# Mutating a nanobody against a DUF3718 protein

The target is a DUF3718 domain-containing protein from Colwelliaceae.

Target sequence: MKVTYYIVFFVFTYTLLPTPSYAFNISKNICEYIAADDKKRLRKLLKQNRLKLRKLFTHISCNADNMLIFAAKRKTNKVGELLVKKLPKEVLKEHLAETESLSPEIATLIKERIK

Starting nanobody, numbered sequentially: QVQLQESGGGLVQAGGSLRLSCAASGRTLDDMAVGWFRQAPGTEREFVAAIIEPFDLTYYADSVKGRFTISIDKAKNTVYLQMNSLKPEDTAVYYCAAVSLSRGEGGSEYWGQGTQVTVSS

Predicted complex (target, then binder):
């Protein structure tokens, strides 16, 4: 039983610690958090690196989609709401039509924000 | 396709300084995470430092913090590693590496050939 706790703690410690690949995996991690609708881990990553979503938007793509379209395709509404709150209105307007065809829920949030 | 070429390695006395350069061709480094790794004989390759210029982020291994500084010259498409207060333990082949910030690109990780740094007592 104590050996089991040691093994579990060791695994979690390795997966939570900054590794040599952390800087090289930042794009991968952002896309995984969006795909999993993991707003908490996404916010934590942004806070730890003092990053804003608007700064990432032009540089990060997920399966060749920008973060907003990727969230809409995957219907990840918690992360989608965060994106709609933080992205510039001009970006939201530009993507509204495509977002609506993919996620009515996220598109409703865009319409409410840009009213 | 990105080609990376390191330079600036050599022999230096303990306490001395060197500046490594990593010149890139084929693609600009300003949309990539770029960094340095090192490998001493009989050891695994280890992380040294990285820069993600568009995000104004730098990262350092604990063993080099305060002694090494990573920077980028966008006009020359070159990343530098300024190494001060060098120790014999810093002796290794230093590799430049780069990864695209855009996911979905095939072959997204690029490596240089390495440059030898030797720190004598």
């Amino acid at each position: 039983m104590k050996v089991t706790y040691y093994i579990v703690f060791f695994v979690f410690t390795y997966t939570l610690l900054p590794t040599p690949s952390y800087a090289f995996n930042i794009s991968k991690n952002i896309c995984e958090y969006i795909a999993a609708d993991d707003k908490k881990r996404l916010r934590k990553l942004l806070k730890q690196n003092r990053l804003k979503l608007r700064k990432l938007f032009t540089h990060i793509s997920c399966n060749a989609d920008n973060m907003l379209i990727f969230a809409a395709k995957r219907k990840t509404n918690k992360v989608g709401e965060l994106l709609v709150k933080k992205l510039p209105k001009e970006v939201l307007k530009e993507h509204l039509a495509e977002t609506e065809s993919l996620s009515p829920e996220i598109a409703t949030l865009i319409k409410e924000r840009i009213k | 396709q990105v080609q990376l070429q390191e330079s600036g390695g050599g022999l230096v006395q303990a306490g001395g300084s060197l500046r490594l350069s990593c010149a890139a061709s084929g693609r600009t480094l300003d949309d990539m995470a770029v960094g340095w790794f090192r490998q001493a004989p009989g050891t695994e390759r280890e992380f040294v430092a990285a820069i993600i210029e568009p995000f104004d982020l730098t990262y350092y291994a604990d063993s080099v913090k305060g002694r090494f500084t990573i920077s980028i010259d966008k006009a020359k498409n070159t990343v530098y590693l300024q190494m001060n207060s060098l120790k014999p333990e810093d002796t290794a082949v230093y590799y430049c590496a780069a990864v695209s910030l855009s996911r979905g690109e095939g072959g997204s990780e690029y490596w240089g050939q390495g440059t030898q740094v030797t720190v004598s007592s």

All structures and binding effects here are computed rather than measured.

## Round 1

How does p.Ala33Ile in the binder's CDR1 affect predicted binding?

Result: Predicted binding is stronger, and the mutation enters the parent sequence. Alanine only grazes target Ala23 and Phe24, whereas isoleucine packs against both, probably filling spare hydrophobic space. Binder Phe55 also gains contact with target Lys55, and binder Tyr59 with target Ile26.

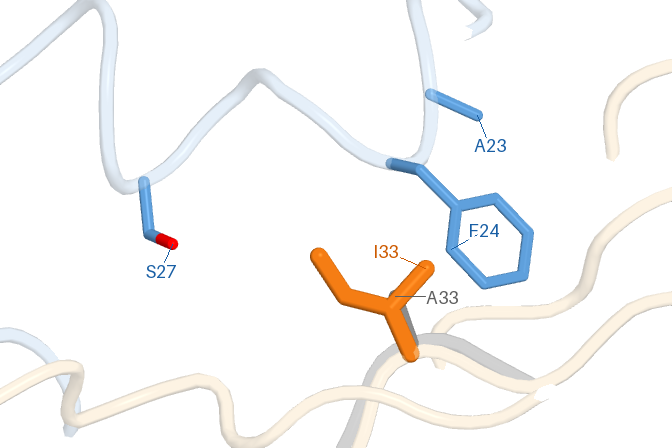
The p.Ala33Ile site, with the old side chain gray, the new one orange, and target Ala23, Phe24 and Ser27 blue. Only one of the repeated predictions is pictured each time, with dashes for its possible hydrogen bonds; the text counts only contacts that most of the models share.

## Round 2

What does p.Gly104Ser do in CDR3?

Result: The prediction is essentially unchanged, so glycine stays. A glancing contact with target Ala64 gives way to an equally faint one with Asn63.

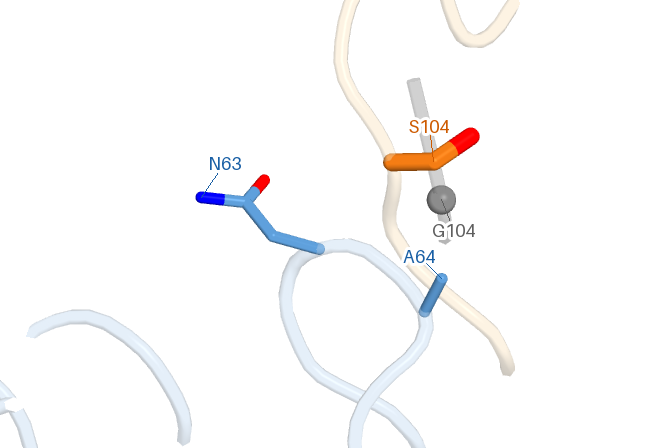
Mutation p.Gly104Ser beside target Asn63 and Ala64.

## Round 3

How does p.Ala50Tyr fare in CDR2?

Result: It is computed to be highly unfavorable and is dropped. Alanine rests against target Phe24, where a bulky ring may not fit, although the variant has no reliable pose to confirm this.

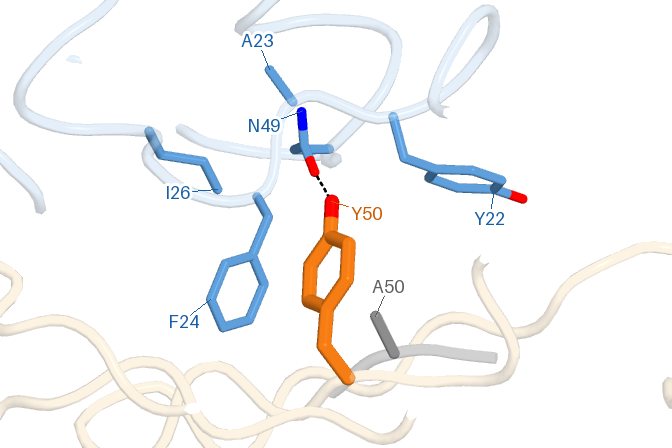
Mutation p.Ala50Tyr with target Tyr22, Ala23, Phe24, Ile26 and Asn49.

## Round 4

What follows from p.Ile33Thr in CDR1?

Result: It comes out behind in the prediction, and isoleucine stays. Smaller, more polar threonine keeps target Phe24 but loses Ala23, suggesting poorer hydrophobic filling. The binder shifts, and its Tyr59 loses target Tyr22 and Ile26.

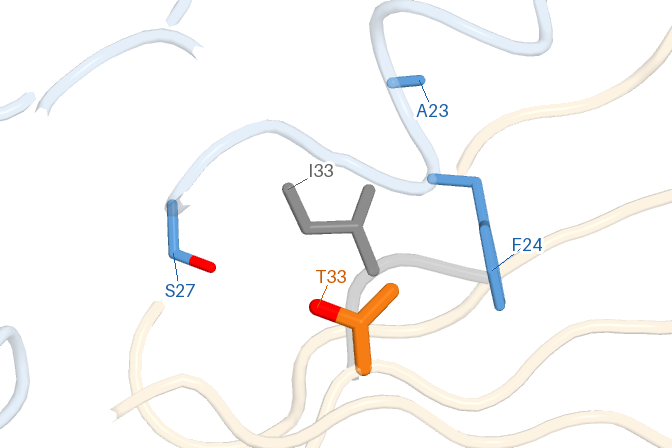
Mutation p.Ile33Thr near target Ala23, Phe24 and Ser27.

## Round 5

What is the effect of p.Gly35Leu in CDR1?

Result: Predicted binding is far weaker, so glycine stays. It lies at the edge of target Phe24, possibly with no room for a side chain. The leucine variant cannot be placed reliably.

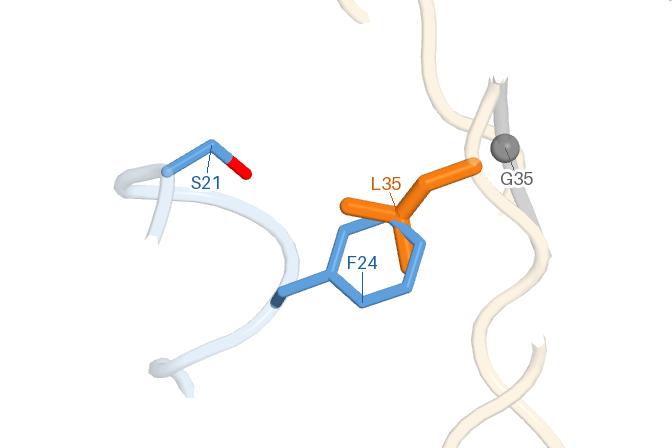
Mutation p.Gly35Leu overlaid on the parent pose, with target Ser21 and Phe24.

## Round 6

How does p.Val34Tyr + p.Ser102Leu + p.Gly104Phe, spanning CDR1 and CDR3, compare with the parent sequence?

Result: The set is expected to reduce affinity and is discarded. Leu102 packs against target His59 and Ile60, where serine made little contact, but the new aromatics only brush target Phe24 and Ser61. These contacts do not explain the decline.

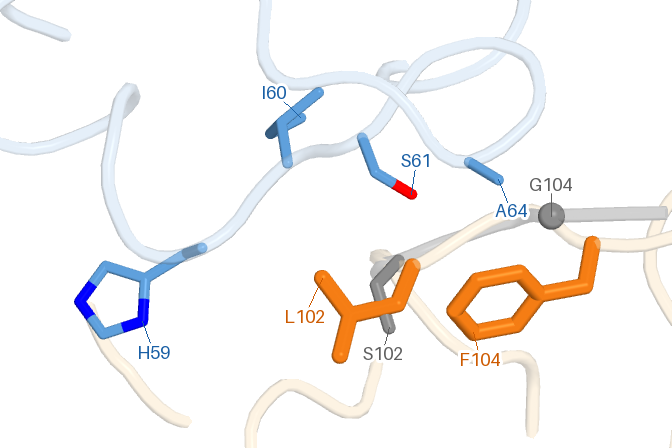
Mutations p.Ser102Leu + p.Gly104Phe with target His59, Ile60, Ser61 and Ala64.

## Round 7

What happens with p.Arg103Ile in CDR3?

Result: It comes out ahead in the prediction and is kept. The parent's arginine packs only against target Lys28. Isoleucine adds Ser27 and Cys31, and its backbone hydrogen-bonds to those of target Ser61 and Asn63. A compact, branched side chain may help seat the loop.

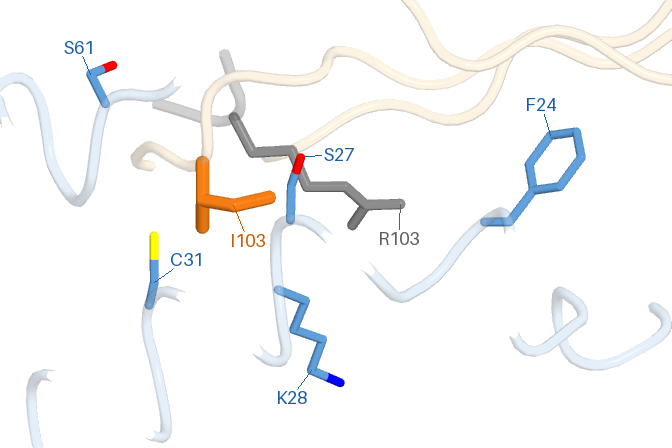
Mutation p.Arg103Ile among target Phe24, Ser27, Lys28, Cys31 and Ser61.

## Round 8

How does p.Ala97Phe fare at the base of CDR3?

Result: A large loss of affinity is expected, so alanine stays. Its methyl group meets target Phe24, and a phenyl ring probably crowds that spot, though the variant's placement is uncertain.

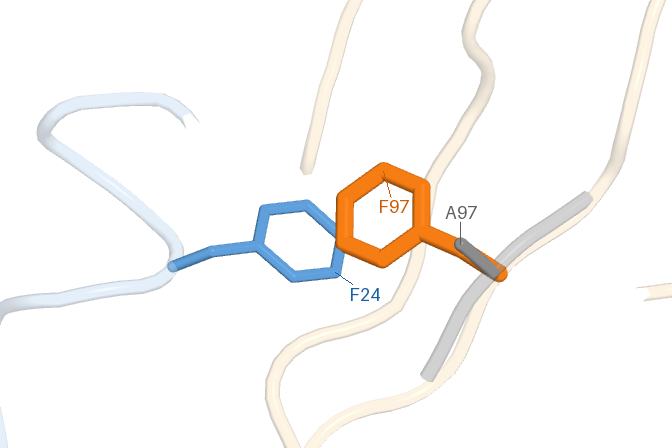
Mutation p.Ala97Phe overlaid on the parent pose, with target Phe24.

## Round 9

What does p.Gly35Pro + p.Leu57Ile + p.Ser102Gly, one mutation per CDR, do?

Result: The set falls far behind in the prediction and is dropped. In the parent, Gly35 borders target Phe24, Leu57 meets target Leu51, and Ser102 hydrogen-bonds to target His59 and Ser61. Proline might distort the backbone, but no dependable pose emerges and no single mutation can be blamed.

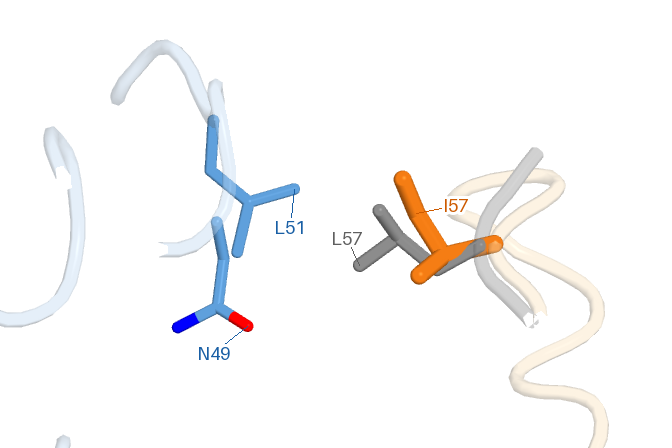
Mutation p.Leu57Ile overlaid on the parent pose, with target Asn49 and Leu51.

## Round 10

What comes of the CDR3 charge reversal p.Glu105Lys?

Result: It is computed to be roughly neutral and is not adopted. Glutamate has no steady partner here and lysine merely skims target Ser61, so charge seems to matter little.

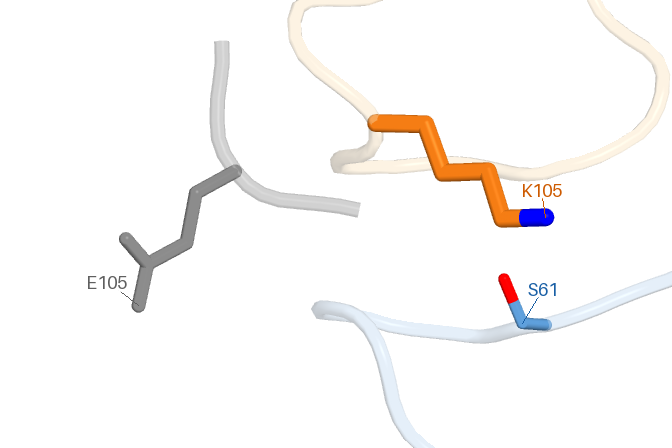
Mutation p.Glu105Lys near target Ser61, with the parent overlaid on the new pose.

## Round 11

How does p.Phe55Leu + p.Leu57Tyr + p.Gly104Gln perform across CDR2 and CDR3?

Result: Predicted binding weakens, and the parent sequence stands. Leu55 loses phenylalanine's contacts with target Leu51 and Ile60, Tyr57 adds a hydrogen bond to the backbone of target Asn49, and Gln104 remains peripheral. The lost packing may outweigh the new bond.

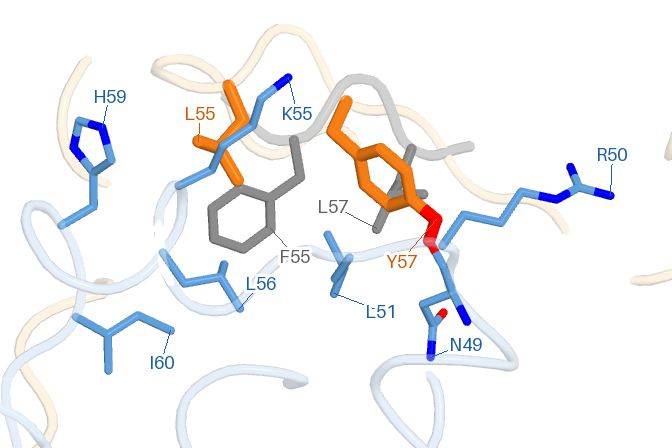
Mutations p.Phe55Leu + p.Leu57Tyr with target residues including Asn49, Leu51 and Ile60.

## Round 12

What about p.Phe55Gly in CDR2?

Result: It is computed to be strongly unfavorable and is rejected. Phenylalanine nestles among target Leu51, Lys55, Leu56, His59 and Ile60. Glycine offers no side chain and yields no trustworthy pose, suggesting that the ring is an anchor.

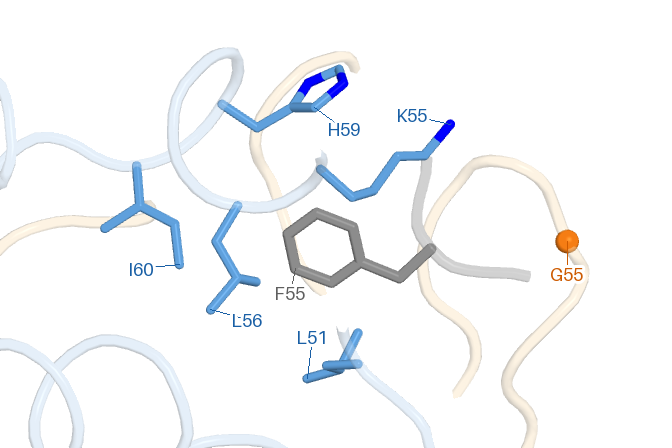
Mutation p.Phe55Gly overlaid on the parent pose, with target Leu51, Lys55, Leu56, His59 and Ile60.

## Round 13

How does p.Ser102Arg + p.Ile103Val + p.Glu109Asp fare in CDR3?

Result: The set is expected to enhance affinity and joins the parent sequence. Arg102 gives up serine's hydrogen bonds, Val103 preserves isoleucine's contacts, and position 109 still has no steady partner. Binder Asp56 gains a salt bridge to target Lys55, while binder Leu101 switches its backbone hydrogen bond from target Ser27 to Ser61. The benefit may be indirect and cannot be assigned to one mutation.

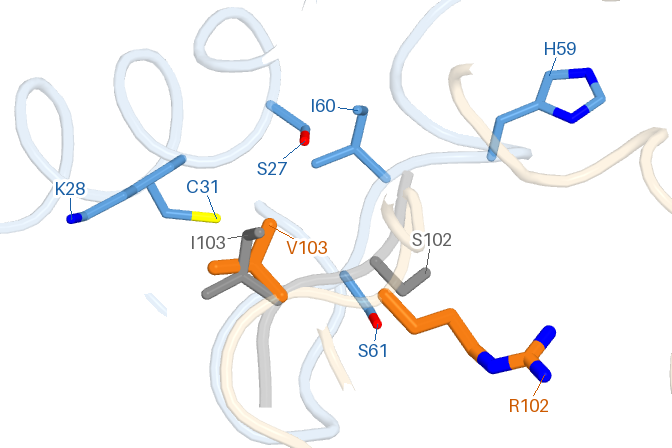
Mutations p.Ser102Arg + p.Ile103Val with target Ser27, Lys28, Cys31, His59, Ile60 and Ser61.

## Round 14

What is the effect of p.Leu101His in CDR3?

Result: Predicted binding is much weaker, so leucine stays. It lies against target His59 and pairs backbones with target Ser61. A polar ring may upset this arrangement, but the variant's geometry is unresolved.

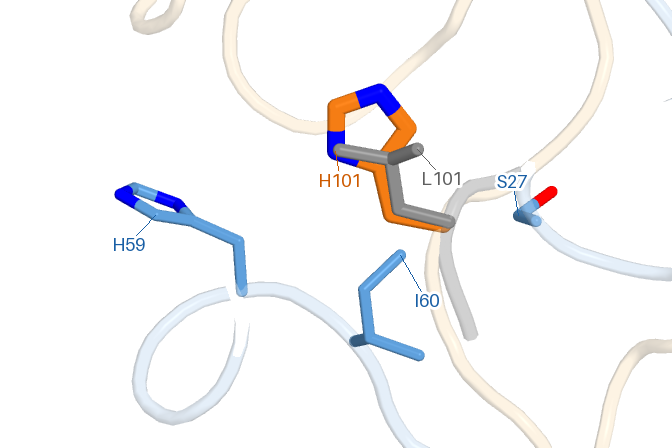
Mutation p.Leu101His overlaid on the parent pose, with target Ser27, His59 and Ile60.

## Round 15

What follows from p.Ile33Leu + p.Val99Met + p.Glu105Val in CDR1 and CDR3?

Result: It comes out far behind in the prediction and is discarded. Leu33 and Met99 still reach target Phe24, but Leu33 loses target Ala23. Val105 lacks the hydrogen bond that glutamate now makes to target Ser61, and the salt bridge to target Lys55 disappears. Any of these losses could contribute.

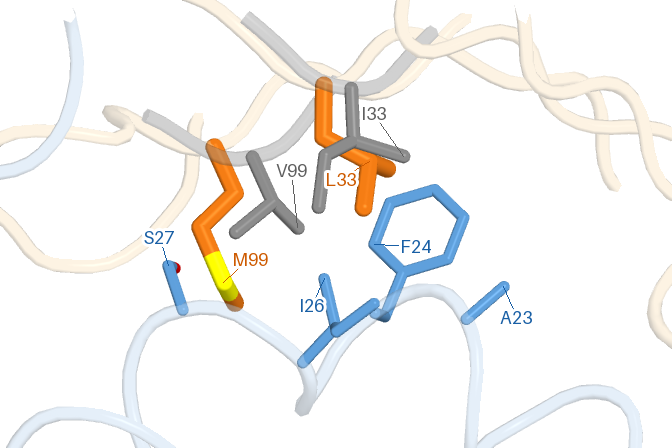
Mutations p.Ile33Leu + p.Val99Met with target Ala23, Phe24, Ile26 and Ser27.

## Round 16

What does p.Val34Ile do in CDR1?

Result: Predicted binding is about level, and valine stays. Both side chains make only marginal contact with target Phe24. Binder Asp56 loses its salt bridge, suggesting that this link is dispensable.

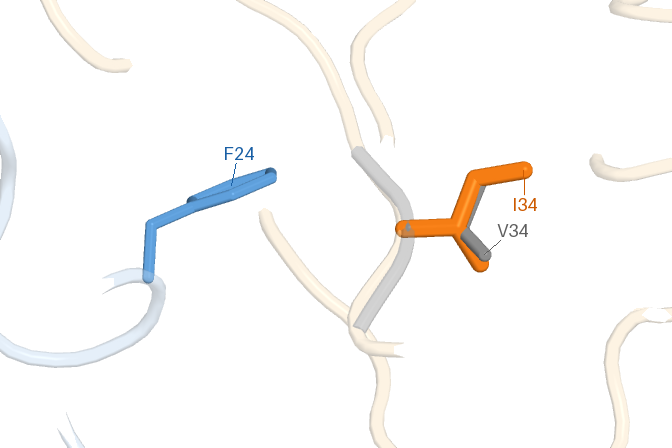
Mutation p.Val34Ile beside target Phe24.

## Round 17

How does p.Ile33Val + p.Ala98Val + p.Glu105Tyr perform across CDR1 and CDR3?

Result: The set is computed to be unfavorable and is dropped. Tyr105 trades target Ser61 and Ala64 for Cys31, Glu32, Cys62 and Phe70, while binder Val98 stays marginal. The binder shifts: its Val33 and Phe47 lose target Ala23, and its Phe47 and Ala50 lose target Phe24. The new patch apparently cannot compensate.

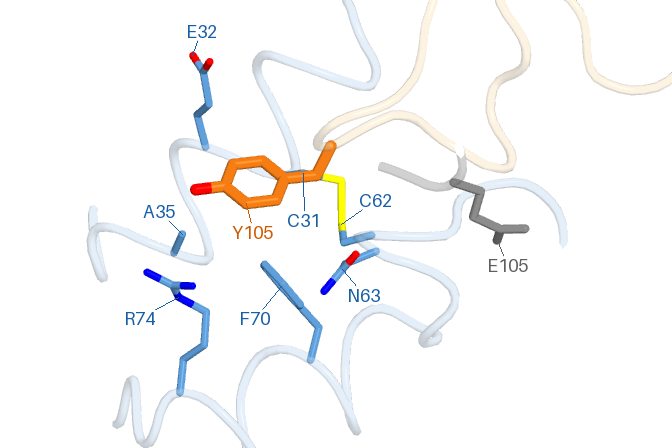
Mutation p.Glu105Tyr near target Cys31, Glu32, Cys62 and Phe70, with the parent overlaid on the new pose.

## Round 18

What happens with p.Pro54Met + p.Leu57Val + p.Tyr59Leu in CDR2?

Result: Affinity is expected to drop sharply, and the parent sequence stands. Binder Pro54 and Leu57 contact target His59 and Leu51, respectively. Binder Tyr59 covers target Tyr22, Ala23 and Ile26 and hydrogen-bonds to Asn49, which leucine's side chain cannot do. Without a credible pose, the cause remains open.

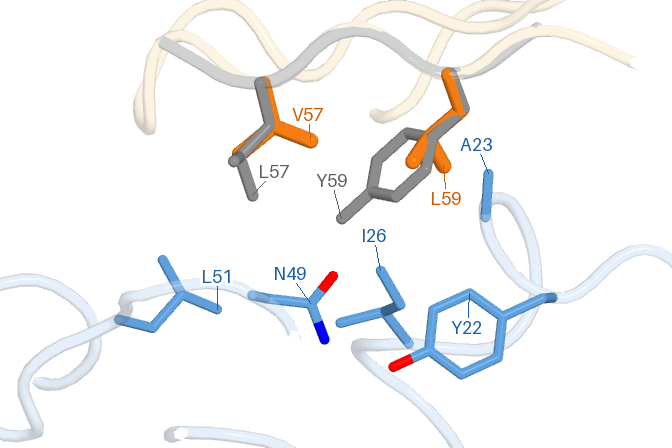
Mutations p.Leu57Val + p.Tyr59Leu overlaid on the parent pose, with target Tyr22, Ala23, Ile26, Asn49 and Leu51.

## What the predictions favor

The best design, p.Ala33Ile + p.Ser102Arg + p.Arg103Val + p.Glu109Asp, comes out far ahead of the start in the prediction.

Final sequence: QVQLQESGGGLVQAGGSLRLSCAASGRTLDDMIVGWFRQAPGTEREFVAAIIEPFDLTYYADSVKGRFTISIDKAKNTVYLQMNSLKPEDTAVYYCAAVSLRVGEGGSDYWGQGTQVTVSS

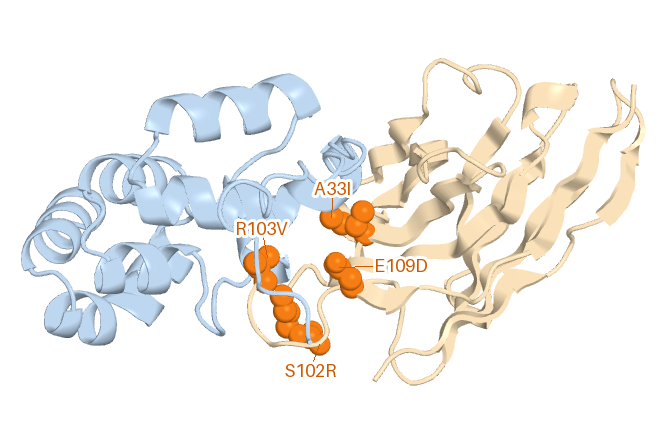
The final complex, with the target pale blue, the binder pale orange and changed side chains as orange spheres.

The predictions favor a snug hydrophobic enclosure for target Phe24, built from binder Ile33, Phe37, Phe47, Ala50, Ala97 and Val99. Of the residues tried at 33, only isoleucine also packs against target Ala23.

In CDR2, they favor keeping aromatic Phe55 against the target's Leu51 to Ile60 patch, and probably Tyr59 near target Asn49. In CDR3, they favor leucine at 101 and a branched hydrophobic residue at 103, with backbone pairing to target Ser61 and Asn63.

They argue against bulky side chains at binder positions 35, 50 and 97, removing the ring at 55, and gaining outlying contacts at the expense of packing around target Ala23 and Phe24.